User: The starting design is an 83-residue minibinder, and its target is a bacterial DUF427 domain-containing protein.

Target: MWKYTGRERPSFAEEPGPGQESVWDYPRPPEVVACDSLVEVQLGAAMLVSTRQSQRVLETASPPTYYLPPDAVDWSLLVKTADRSFCEWKGAATYWALAYDSKKVPVAWSYEGPSERFASIDGFLSCYPGRIACFVDGERVQPQPGEFYGGWVTSTIAGPVKGGPGTGHW

Starting binder: NKIEILQKAVKYLAKNQKELGFSEADLKRFIKSLFKFLLPDDDSEEIQELKKKALDNLEEIAEEDDDDDEDDEELRRKIFQPP

This is the structural model for those sequences.
């Protein structure tokens, strides 16, 4: 089904340095792993989320996505949008924009009622690091390549990561 | 044609149930969600009957002999695009 499943790194995979993990070691099917790093999502002076109780979704070739508990989210800053997507693993996504944004550009998404494998992220929020400021242990998160993907690129991962030209089959 | 796309997507989920890690309940819930995703404003009797037939015949749909890796890649590009 997929060529890369995390059992063997391809020859082009970067060697992880000390304290790094390789995205090519992440499994397929994806795994959900609890994370106690400090995750912060900021809107200028306002704090959308601050938590040490996130869940990371790990999938071969992709940077982790961080899913943040709904009880840590300031939902008064967000409104649902009309945007829609469907993941074969997690189902239909709900999209969220900043409440004050008249254009309602989505900055975040969530899954309600995902499959049993992803039950631990039911209703959790994840954010596009290229559209809203996301931090992991104080490090500003860089966006995954490609406009559609919302993976969180930090100094702790080794790539190359999926999302650039010619990587659709990864 | 949205109905053809829907039928292919239902088949994809059903034939890959094990790989996706779906319980029977997950599979049925995802198929209902997929109908709502692809046909959000269509409450017609025809569509309700199509949904009922799909949900009642998932084993048969999963075993149909028109499986094609190229169709799966197209579905992943066009329909199954997570954030």
């Amino acid at each position: 089904m997929w060529k890369y499943t995390g059992r063997e790194r391809p020859s082009f995979a970067e060697e992880p340095g000390p304290g790094q993990e390789s995205v090519w070691d992440y499994p397929r099917p994806p795994e959900v792993v609890a994370c106690d790093s400090l995750v912060e999502v900021q809107l200028g002076a306002a704090m959308l989320v601050s938590t040490r109780q996130s869940q990371r979704v790990l999938e071969t070739a992709s940077p982790p996505t961080y899913y943040l508990p709904p009880d840590a989210v300031d939902w008064s800053l967000l409104v649902k949008t009309a945007d829609r997507s469907f993941c074969e693993w997690k189902g239909a996504a709900t999209y969220w924009a900043l409440a004050y944004d008249s254009k309602k550009v989505p900055v975040a998404w969530s899954y309600e009622g995902p499959s049993e494998r992803f039950a631990s992220i039911d209703g959790f929020l994840s954010c596009y690091p290229g559209r809203i400021a996301c931090f992991v242990d104080g490090e500003r998160v860089q966006p995954q390549p490609g406009e559609f993907y919302g993976g969180w690129v930090t100094s702790t991962i080794a790539g190359p990561v999926k999302g650039g030209p010619g990587t659709g089959h990864w | 044609n949205k109905i053809e796309i829907l039928q292919k997507a239902v088949k994809y989920l059903a034939k890959n149930q094990k790989e996706l890690g779906f319980s029977e309940a997950d599979l049925k819930r995802f198929i209902k969600s997929l109908f709502k995703f692809l046909l959000p404003d269509d409450d017609s009797e025809e569509i309700q009957e199509l949904k009922k037939k799909a949900l009642d015949n998932l084993e048969e749909i999963a075993e149909e002999d028109d499986d094609d890796d190229e169709d799966d890649e197209e579905l992943r590009r066009k329909i199954f695009q997570p954030p």

How does the binder sit?

Model: Its first helix lies against target M1, E88 and W89, while its second covers target R84 to F86 and reaches S115. Its tail runs along target F86 and C87, ending against Y95, W109 and Y128. All structures and binding outcomes here are computed, not measured.

User: What does Q to E at position 81 do?

Model: It is predicted to destabilize the complex severely. Binder Q81, in the tail, makes a backbone hydrogen bond with target F86, whereas the mutant cannot be placed reliably. The added negative charge may be responsible.

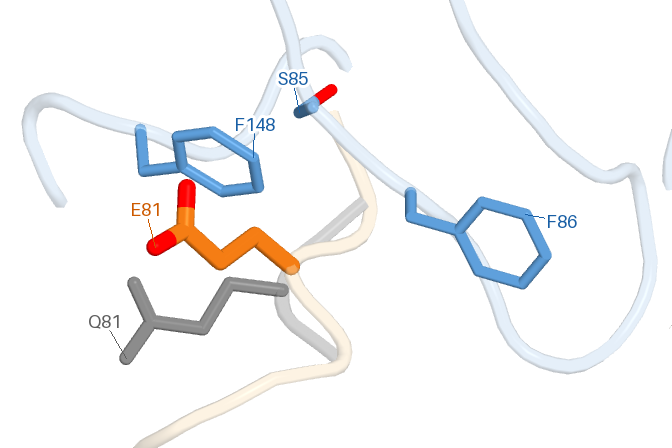
Q to E at position 81 near target F86 and F148, with the old side chain gray, the new one orange and target residues blue. Throughout, dashed lines are the polar contacts of just the one model drawn; the text goes by what most predictions agree on, which may be fewer bonds.

User: And R to Y at position 76?

Model: The modelled interface deteriorates. Binder R76, in the fourth helix, rests on target W2, but tyrosine finds no lasting partner. Arginine's flexible reach may suit this spot better.

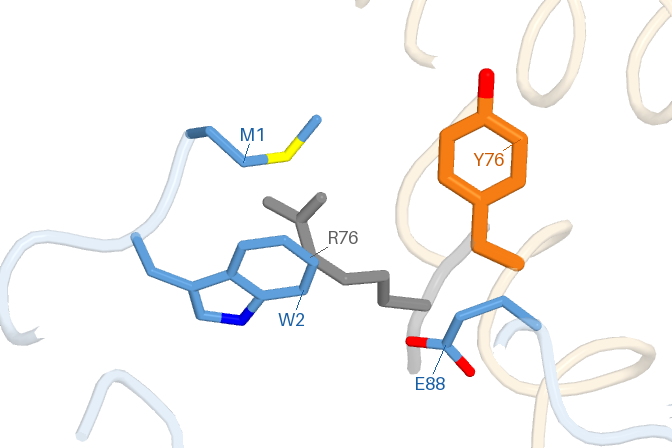
R to Y at position 76, with target M1, W2 and E88.

User: What about L to N at position 20, R to N at position 76 and P to F at position 82?

Model: Together they are predicted to destabilize the complex greatly. The original residues touch target E88 and W89, W2, and C87, respectively. The mutant has no dependable binding arrangement, and no single mutation can be blamed.

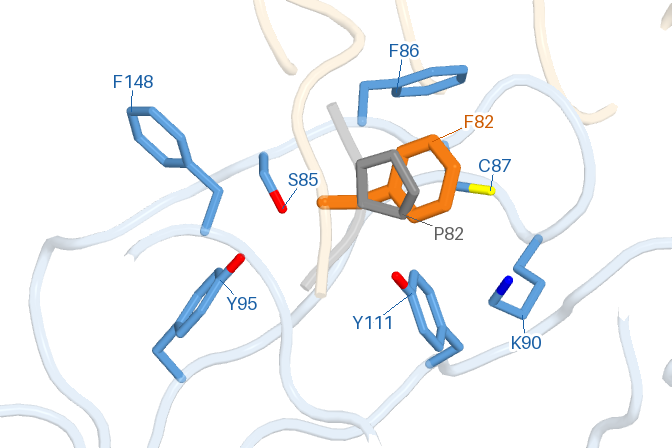
P to F at position 82, with target C87, K90 and Y111.

User: How does F to L at position 37 fare?

Model: The modelled interface deteriorates. Binder F37, in the second helix, lies across target R84, S85 and F86, with a backbone hydrogen bond to R84. Leucine keeps only the packing against R84, suggesting that this patch needs a broad ring.

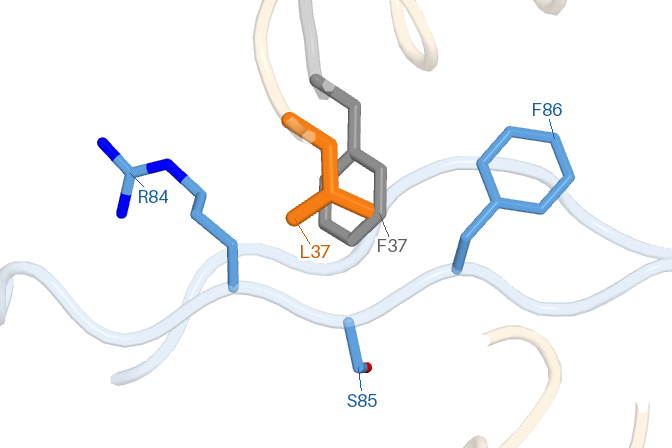
F to L at position 37, with target R84, S85 and F86.

User: And F to Q at position 30?

Model: This is predicted to stabilize the complex, and the mutant becomes the running best. Binder F30, in the second helix, touches target F86, W89 to G91, P114 and S115. Glutamine keeps F86 and hydrogen-bonds to the backbone of target C87 and E88. Its amide probably suits this loop's polar backbone. Elsewhere, binder Y12 gains a hydrogen bond to target E88, while binder R29 loses its bonds to target G113 and P114.

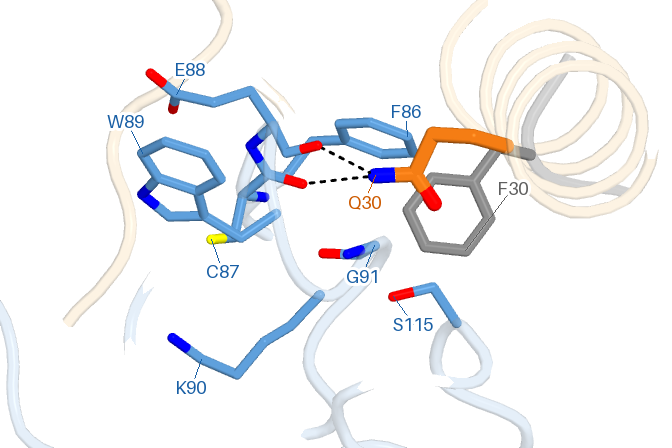
F to Q at position 30, with target F86, C87 and E88.

User: From there, what does Q to N at position 30 do?

Model: The modelled interface deteriorates, so Q30 stays. Asparagine bonds to the backbone of target E88 and W89 but gives up C87 and the packing on F86. Being one carbon shorter, it may be unable to combine bonding with packing.

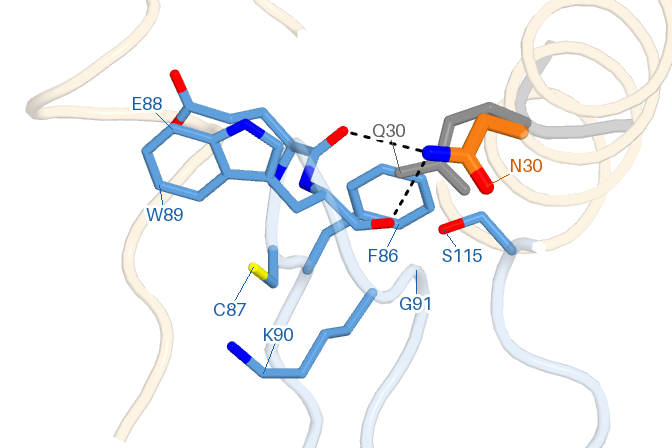
Q to N at position 30, with target F86 through W89.

User: What about F to Y at position 37?

Model: The modelled interface is essentially unchanged, and the running best keeps F37. Tyrosine makes the same contacts with target R84, S85 and F86, consistent with the ring being what matters.

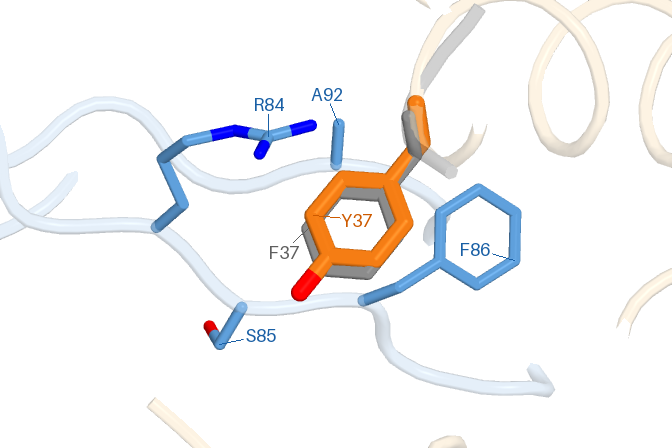
F to Y at position 37, with target R84, S85 and F86.

User: And E to F at position 19, F to H at position 80 and P to I at position 83?

Model: The modelled interface deteriorates sharply. Binder F19 trades target M1 for W2 and W89, binder H80 hydrogen-bonds to target E88, and binder I83 leaves target W109 and Y128 for R84. The backbone bond between binder Q81 and target F86 disappears. A displaced tail could explain the loss, though the mutations' effects cannot be separated.

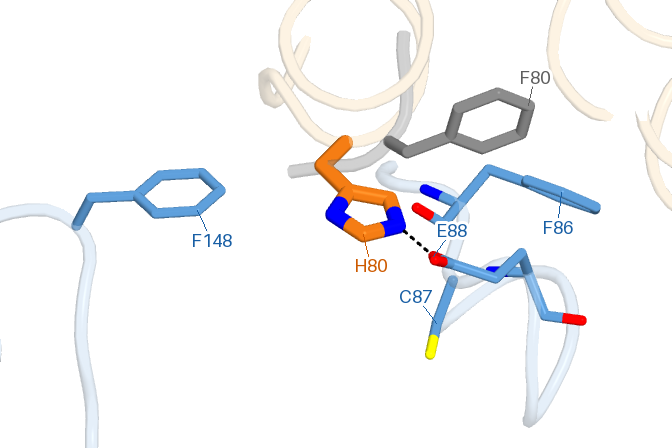
F to H at position 80, with target C87, E88 and F148.

User: What does Y to H at position 12 do?

Model: Predicted stability stays about level, and Y12 remains. Either side chain hydrogen-bonds from the first helix to target E88, so histidine appears to do the same job.

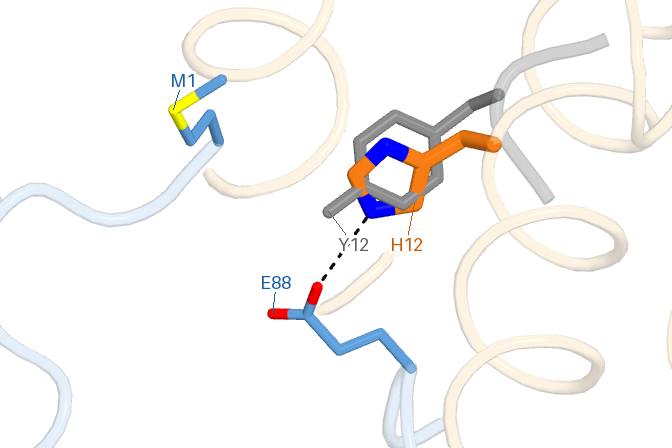
Y to H at position 12, with target M1 and E88.

User: How about Q to L at position 30, L to F at position 38 and I to W at position 79?

Model: This mutant is predicted to destabilize the complex strongly. Leucine's side chain cannot make glutamine's hydrogen bonds to target C87 and E88, a plausible cost that is not isolated here. Binder positions 38 and 79 still only graze target R84 and F86, respectively, despite their added bulk.

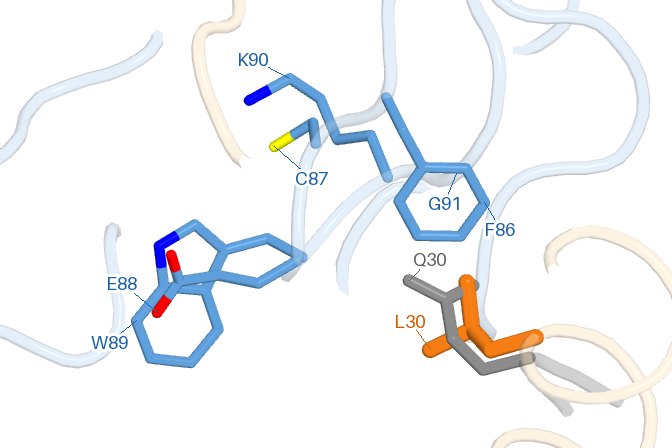
Q to L at position 30, with target F86, C87 and E88.

User: And F to Y at position 37, Q to R at position 81 and P to S at position 82?

Model: The modelled interface improves, and all three join Q30 in the running best. Binder Y37 and R81 keep their predecessors' contacts. Binder S82 still touches target C87 and adds hydrogen bonds to target K90 and Y111, which proline's side chain cannot offer. Those bonds may explain the gain, but serine is not tested alone. Meanwhile, binder L20 gains contact with target W2 and a backbone bond to W89, and binder Q30 leaves target F86.

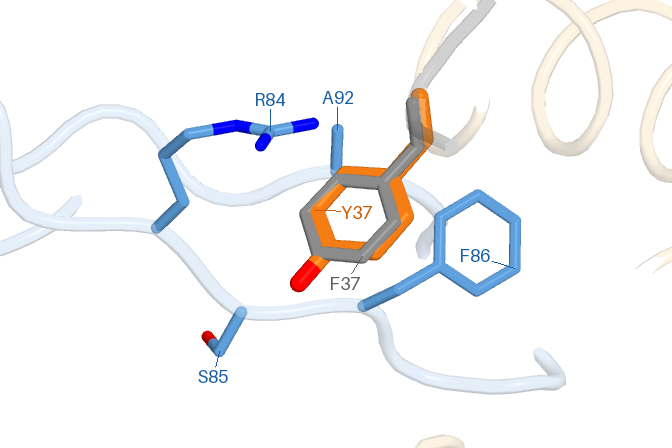
F to Y at position 37, with target R84, F86 and A92.

User: What follows from Y to F at position 12?

Model: The modelled interface holds about steady, so the mutation is not kept. In the running best, binder Y12 only brushes target M1, W2 and E88. Phenylalanine settles against W2, but binder R76 loses that same partner, perhaps an even trade.

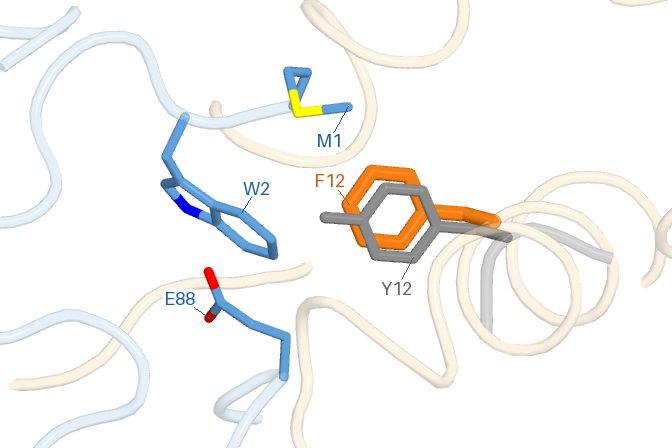
Y to F at position 12, with target M1, W2 and E88.

User: What about Y to H at position 12, R to Y at position 29 and F to M at position 80?

Model: The combination is predicted to destabilize the complex greatly. Binder H12 hydrogen-bonds to target E88, and binder Y29 to the backbone of target G113. However, the binder shifts, and M80 scarcely reaches target F86 and E88, where F80 sits snugly. These losses may outweigh the new bonds.

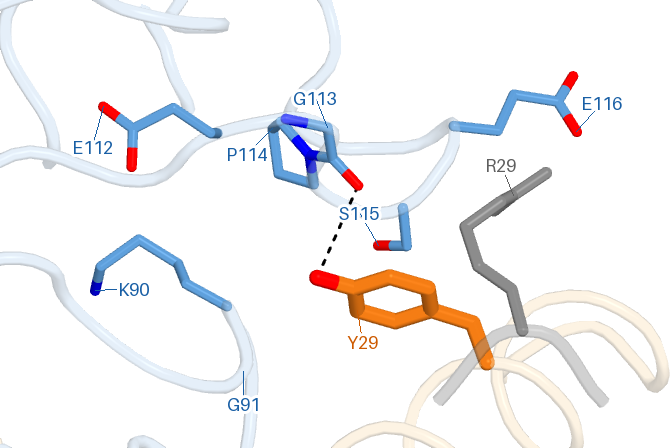
R to Y at position 29, with target G113, P114 and S115.

User: And P to Y at position 83?

Model: The modelled interface deteriorates severely. Binder P83 nestles against target Y95, W109 and F148. Tyrosine keeps W109 and forms hydrogen bonds with target Y95 and K90, but loses F148, while binder L20 loses target M1 and W2. This aromatic pocket seems to prefer compact proline.

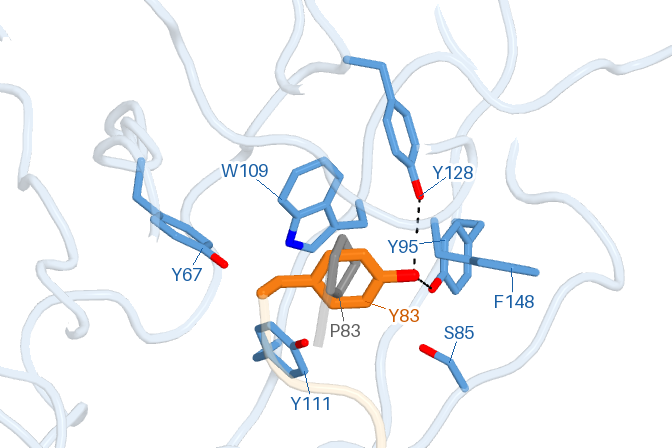
P to Y at position 83, with target Y95, W109 and F148.

User: How about E to A at position 19, E to K at position 70 and L to I at position 75?

Model: Predicted stability is much the same, and none is carried forward. Alanine touches target M1 as glutamate does. Binder positions 70 and 75, in the fourth helix, have no persistent target contact before or after.

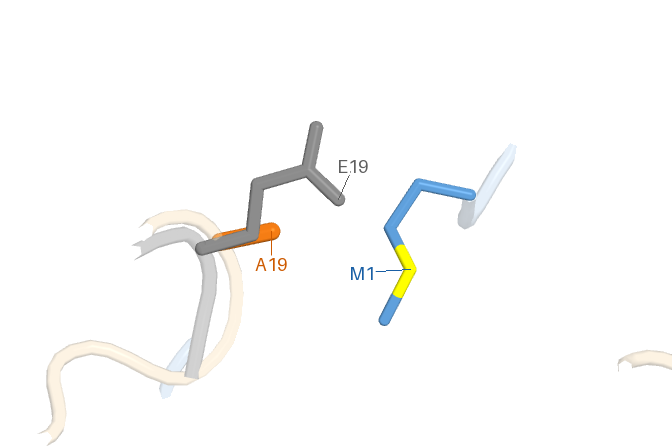
E to A at position 19, with target M1.

User: And F to Y at position 22, Q to F at position 30 and P to W at position 83?

Model: These are predicted to destabilize the complex. Binder Y22, in a loop, exchanges target W89 for S115 and a bond to the E88 backbone. Binder F30 packs broadly but lacks glutamine's bond to that backbone, and binder W83 swaps target Y95 for Y149. The first helix also loses contacts with target M1 and W2, so the added bulk may disturb the overall fit.

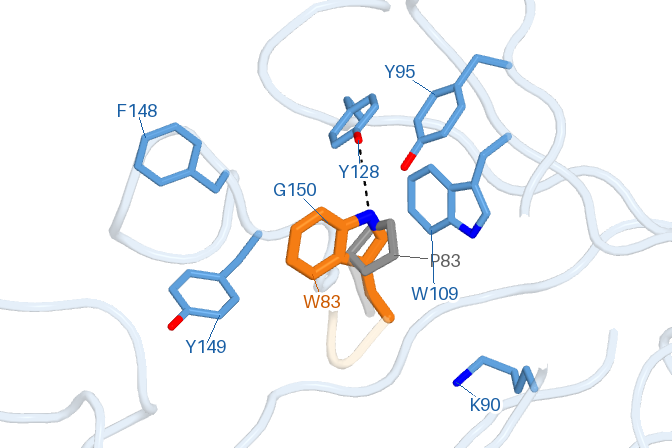
P to W at position 83, with target W109, F148 and Y149.

User: Which design is best overall?

Model: It combines F to Q at position 30, F to Y at position 37, Q to R at position 81 and P to S at position 82. Its modelled interface is confidently predicted and improves greatly on the start.

Final binder: NKIEILQKAVKYLAKNQKELGFSEADLKRQIKSLFKYLLPDDDSEEIQELKKKALDNLEEIAEEDDDDDEDDEELRRKIFRSP

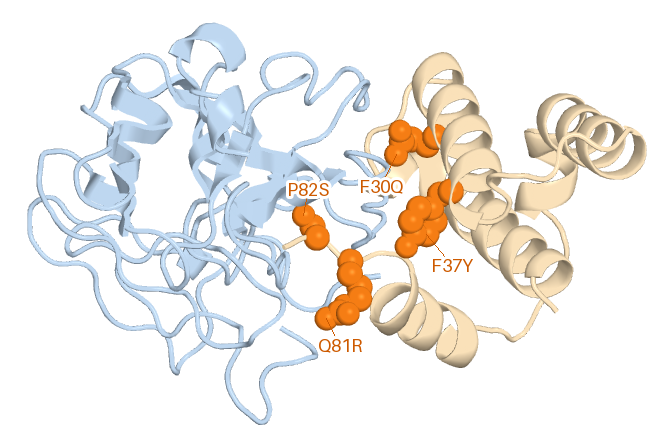
The final complex, with the target pale blue, the binder pale orange and side chains that differ from the start as orange spheres.

User: What does this target want from a binder?

Model: The predictions favor gripping target R84 to K90 with both helix and tail. On the binder's second helix, that means glutamine at 30 to bond with the target backbone, and phenylalanine or tyrosine at 37. In the tail, they favor a backbone bond from 81 to target F86 and compact proline at 83. Aromatic F80 and small, polar S82 also look useful, though that evidence comes from combined mutations. At the edge, binder L20 and R76 supply packing against target W2.

The predictions argue against glutamate at 81, tyrosine at 76, asparagine at 30, leucine at 37 and large aromatics at 83. New hydrogen bonds alone are a poor guide, since several mutants gain them while the modelled interface deteriorates.